The target was a VOC family protein from Streptomyces.

Target sequence: MSILKTYARLWTDDLDRALPLLAELTGAEPDLRLAFHSVELAAIGDFLVIAGPAEERAKYAHASATVVVEDLDALAMTLQAADATVTTPTTSGPTGRFLYARHADGSEVEYVEWTPEVIRRVIHR

Starting minibinder: PSPAVRRGLELAEEMVALAEAGDNDRQFFLIEEFEALIAANPQDKDDLVDVFDDFMDRNLEVRRR

All structures and changes in binding described here were predicted by computation, and none was measured in the lab.

Round 1 made two edits in the binder's third helix, Phe52Ile and Asp53Gly. Their predicted effect on binding was unfavorable. Neither the starting design nor the variant could be placed on the target with confidence, so no contacts explained the loss. The starting design remained the current lead.

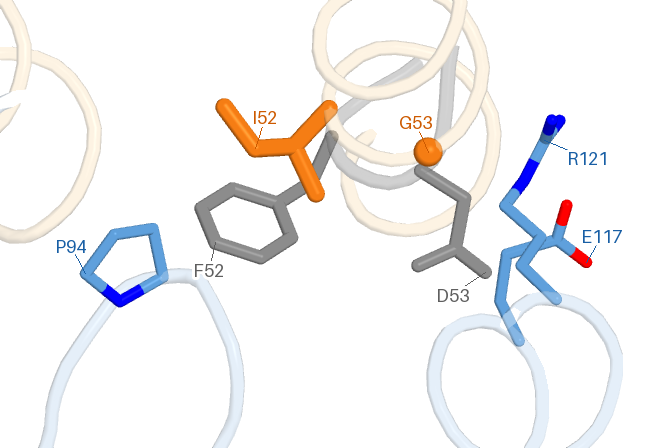
Phe52Ile and Asp53Gly, with the old binder laid onto the new pose, old side chains in gray, new ones in orange, and target Pro94, Glu117 and Arg121 in blue. Dashes in these pictures mark polar contacts in a single prediction; a bond that most other predictions lack is treated as absent in the text.

Round 2 tried Phe28Asn in the second helix, and binding was expected to increase greatly. The binder now took up a well-defined position, with Asn28 hydrogen-bonding to the backbone of target Ala35 and resting against target Pro94. An amide can pair with an exposed backbone as a phenyl ring cannot, which may have helped settle this version of the binder. The variant became the current lead.

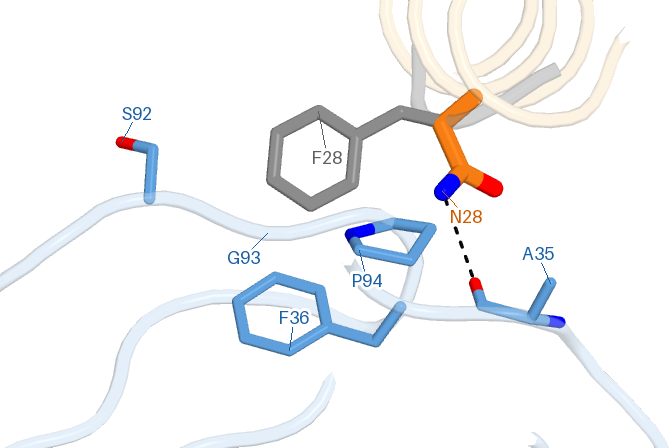
Phe28Asn beside target Ala35, Phe36, Gly93 and Pro94.

Round 3 tested Asp53Asn, which was dropped because it was predicted to bind far worse. In the current lead, binder Asp53 made both a salt bridge and a backbone hydrogen bond with target Arg121, whereas the variant had no reliable placement. Asparagine is nearly the same size as aspartate but neutral, so the lost negative charge was the likely cause.

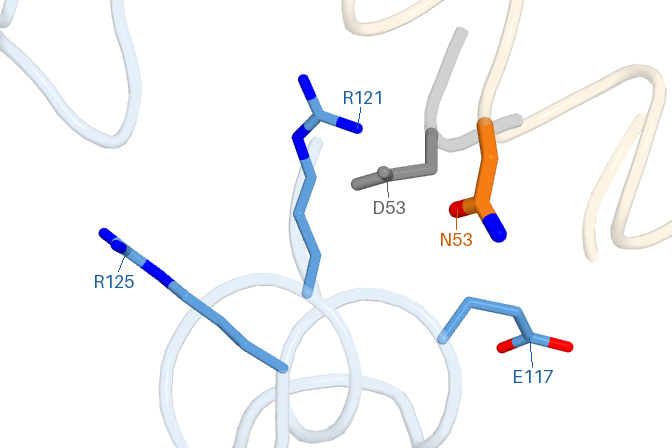
Asp53Asn with target Glu117, Arg121 and Arg125.

Round 4 introduced Lys45Glu into the third helix, and predicted affinity was essentially conserved. Neither lysine nor glutamate kept up a contact with the target from this position. The neighboring binder residue Asp46 gained a salt bridge to target Arg120, but without evident benefit, and the edit was not carried forward.

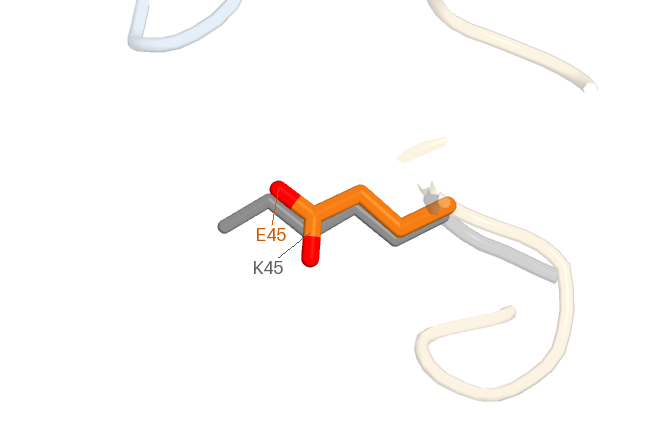
Lys45Glu, with no target residue close enough to be drawn.

Round 5 made Leu60Ile, late in the third helix, and the computed effect on binding was favorable. Both side chains lay against target Pro30, Leu32 and Arg33, while elsewhere binder Glu35 lost its contact with target Glu117. The contacts therefore did not explain the gain, although isoleucine's branching may have fitted this surface better. The current lead now carried Phe28Asn and Leu60Ile.

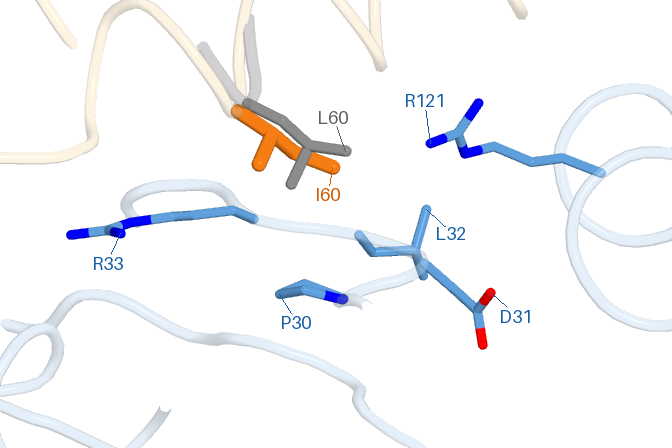
Leu60Ile beside target Pro30, Asp31, Leu32 and Arg33.

Round 6 combined Ile60Trp with Arg65Tyr, at the binder's C-terminus. Binding was expected to fall far below that of the current lead. Ile60 had sat against target Pro30, Leu32 and Arg33, and Arg65 had made a backbone hydrogen bond with target Asp16, but the variant could not be docked with confidence. Tryptophan may have been too bulky for the site, though the two edits were not separated. Neither was kept.

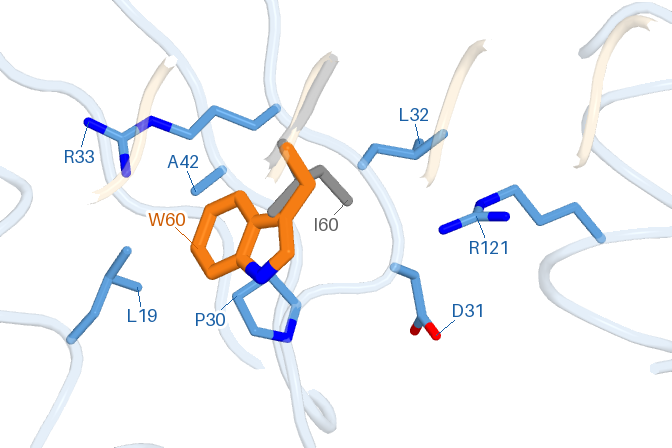
Ile60Trp, laid onto the earlier design's pose, near target Pro30, Leu32 and Arg33.

Round 7 paired Glu32Gln in the second helix with Arg63Asp in the third. The variant was discarded, with much weaker predicted binding. In the current lead, Glu32 touched target Gly93, while Arg63 lay along target Arg33, made a backbone hydrogen bond with it and formed a salt bridge with target Glu40. No dependable binding mode remained after the edits. A short, acidic residue at position 63 could not have paired with target Glu40, a plausible cause, but Glu32Gln may also have contributed.

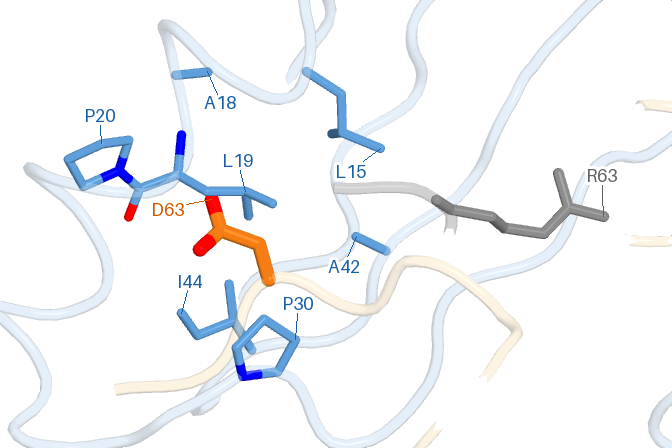
Arg63Asp, laid onto the earlier design's pose, with target Leu15, Leu19, Pro30 and Ala42.

Round 8 introduced Ile38Phe into the second helix, which severely compromised predicted affinity. Ile38 had rested on target Glu117, but the binder shifted and Phe38 lay against target Ser92, Gly93 and Pro94. Binder Asn28 lost its hydrogen bond to target Ala35 and its contact with Pro94, and binder Asn24 also left Ala35. New contacts, from binder Asn28 and Ile31 to target Ala35 and from binder Glu32 to target His37, did not compensate. The larger ring apparently did not fit the original arrangement, and Ile38 stayed.

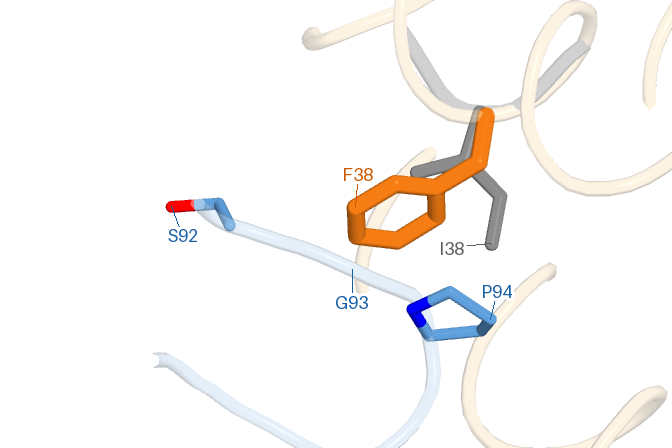
Ile38Phe, with the old binder laid onto the new pose, near target Ser92, Gly93 and Pro94.

Round 9 made Glu35Trp in the second helix together with Arg65Lys. The modelled effect on binding was unfavorable. Where Glu35 had touched only target Thr115, Trp35 also reached target Glu117 and Val118 and hydrogen-bonded to the backbone of Pro94. Lys65 kept the backbone hydrogen bond with target Asp16 and added packing against it. However, binder Phe52 lost its contacts with target Glu117 and Val118, suggesting that the tryptophan gained ground at its expense. Neither edit was tested alone, and both were set aside.

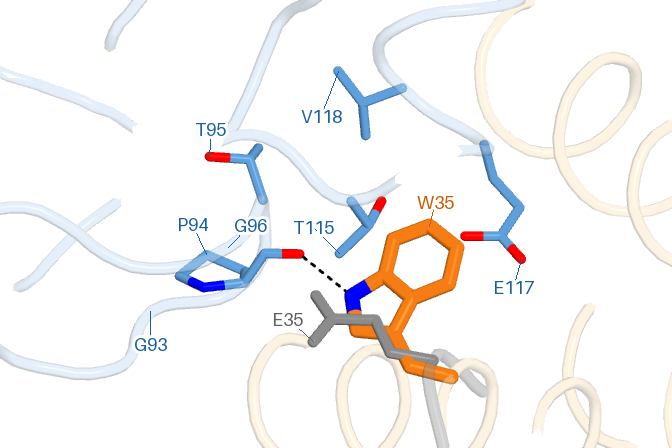
Glu35Trp among target Pro94, Thr115, Glu117 and Val118.

Round 10 combined Asp57Gln and Ile60Trp in the third helix, and binding was expected to decrease sharply. Asp57 had formed salt bridges with target Arg121 and Arg125, and Ile60 had covered target Pro30, Leu32 and Arg33. The variant's position on the target was uncertain. A second large loss with Trp60 added to the suspicion that it was too big, but removing the charge at position 57 could also have been responsible. The current lead was unchanged.

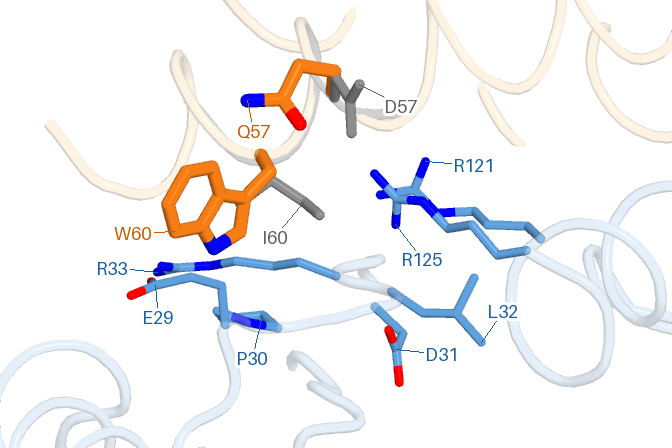
Asp57Gln and Ile60Trp, laid onto the earlier design's pose, with target Pro30, Leu32, Arg33, Arg121 and Arg125.

Round 11 returned to Asp53Asn, now with Ile60 present. The variant was dropped, as it was predicted to bind far worse. Asn53 retained the backbone hydrogen bond with target Arg121, but an ordinary hydrogen bond replaced the salt bridge. The salt bridges from binder Asp50 to target Arg120 and from binder Arg63 to target Glu40 also disappeared. Binder Arg64 gained one with target Glu29, but binder Lys45 and Arg64 came close to like charges, target Arg120 and Arg33 respectively. Hydrogen bonding seemed a poor substitute for charge at position 53.

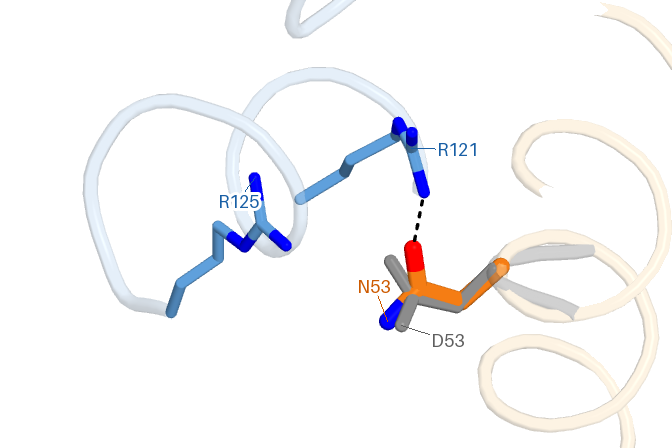
Asp53Asn beside target Arg121 and Arg125.

Round 12 introduced Glu32Asp and Asp57Leu, which left predicted affinity badly compromised. Glu32 had touched target Gly93 and Asp57 had paired with target Arg121 and Arg125, while the variant found no convincing placement. Leucine cannot balance those arginines, and the shorter aspartate may have fallen short of Gly93. Either edit could have caused the loss, and neither was retained.

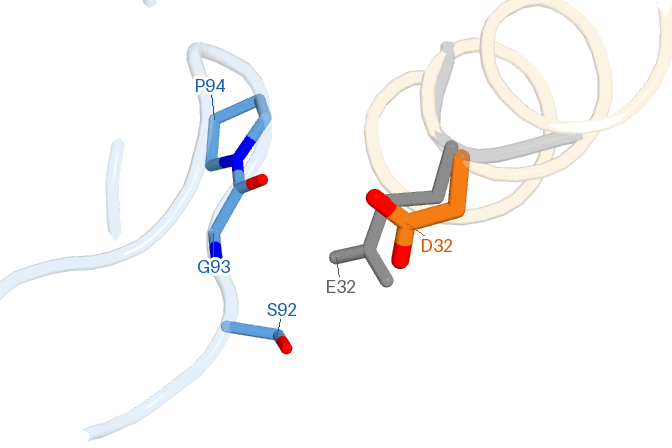
Glu32Asp, laid onto the earlier design's pose, near target Ser92, Gly93 and Pro94.

Round 13 tried Ile38Lys, and its predicted effect on binding was strongly unfavorable. Ile38 had packed against target Glu117, and although lysine could in principle pair with that acid, the complex was no longer modelled with confidence. Together with the phenylalanine result, this suggested that the site suited a compact nonpolar side chain. Ile38 stayed in the current lead.

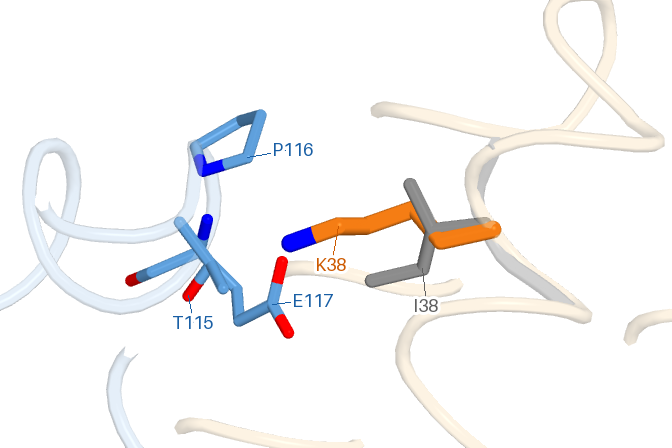
Ile38Lys, laid onto the earlier design's pose, with target Thr115, Pro116 and Glu117.

Round 14 made Phe52Val, after which binding was expected to drop steeply. The ring of Phe52 had lain against target Glu117 and Val118, and without it the binder had no well-defined position. Valine is also hydrophobic but was probably too short to reach that target helix. Phe52 was kept.

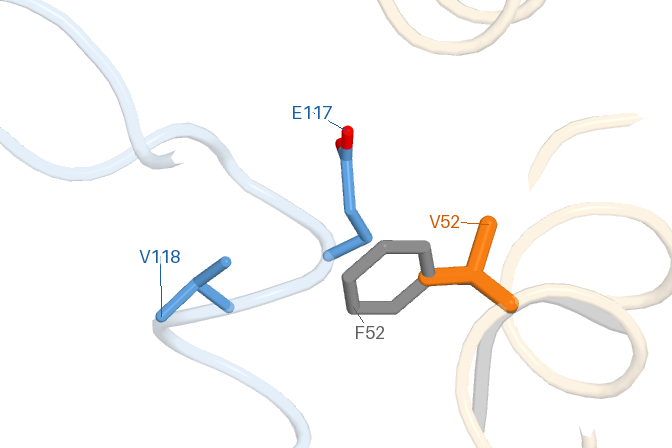
Phe52Val, laid onto the earlier design's pose, near target Glu117 and Val118.

Round 15 combined Glu35His and Lys45Glu. This variant was a keeper, predicted to bind the target better. His35 preserved the contact with target Thr115 and added a hydrogen bond to target Glu117, plausibly a better match than one acid near another. Lys45 had only grazed target Pro116, whereas Glu45 formed a salt bridge with target Arg120. Binder Asp46 also paired with that arginine, and binder Asp50 let go of it. Lys45Glu alone had been neutral in round 4, but in an earlier design and without its own salt bridge, so the gain could not be assigned to either edit. Both entered the current lead.

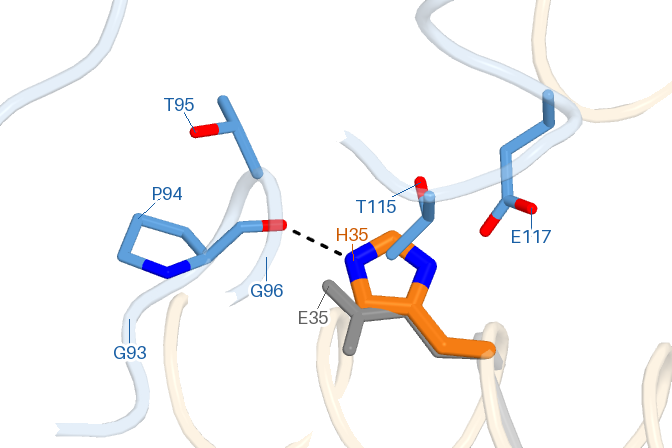
Glu35His among target Gly93, Pro94, Thr115 and Glu117.

Round 16 introduced Asn28Phe, restoring the starting residue, and predicted affinity was roughly conserved. Phe28 gave up the hydrogen bond to target Ala35 and lay against target Phe36, Gly93 and Pro94. Binder Phe34 gained a contact with target Glu117, while binder Glu32 left target Gly93 and binder Arg63 lost its salt bridge to target Glu40. The large advantage of asparagine in round 2 thus appeared to depend on context, perhaps because the later edits held the binder well enough for either residue to serve. The current lead kept Asn28.

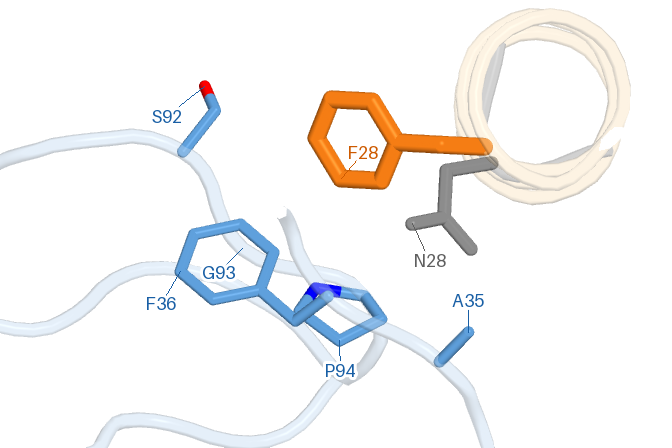
Asn28Phe beside target Ala35, Phe36, Gly93 and Pro94.

The best design overall came from round 15 and carried Phe28Asn, Glu35His, Lys45Glu and Leu60Ile. Its interface was modelled with confidence, and it was predicted to bind far better than the starting design.

Final sequence: PSPAVRRGLELAEEMVALAEAGDNDRQNFLIEEFHALIAANPQDEDDLVDVFDDFMDRNIEVRRR

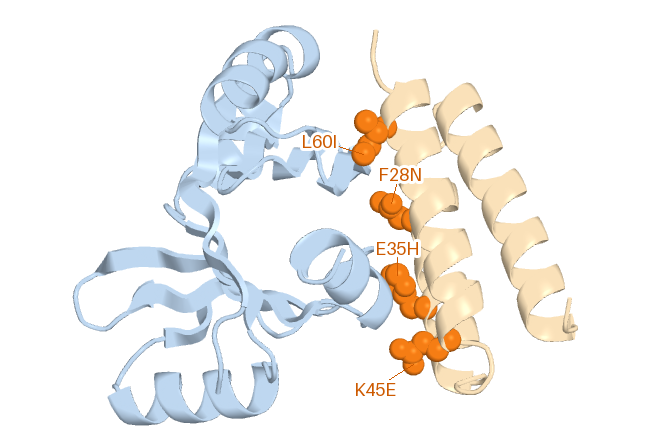
The whole final complex, with the target in pale blue, the binder in pale orange and the side chains that differ from the start as orange spheres.

For this target, the predictions favored a binder whose third helix presented acids to the target's arginines. Asp53 against target Arg121 had the clearest support, with Asp57 sharing that arginine and Glu45 and Asp46 meeting target Arg120. The same helix needed well-sized hydrophobic residues: phenylalanine at 52 against target Glu117 and Val118, and isoleucine in preference to leucine at 60 against target Pro30, Leu32 and Arg33. Near its end, Arg63 engaged target Arg33 and Glu40.

On the second helix, the predictions favored a compact isoleucine at 38 and, in company with Glu45, a hydrogen-bonding histidine at 35, with both Ile38 and His35 facing target Glu117. Asparagine at 28, bonded to the backbone of target Ala35, was the safer choice, though phenylalanine did about as well in the best design. The changes to avoid were neutralizing Asp53, shrinking Phe52 and placing an aromatic ring or a positive charge at 38. Tryptophan at 35 or 60, loss of the acid at 57 and charge reversal at 63 also looked unfavorable, but each was seen only alongside another edit.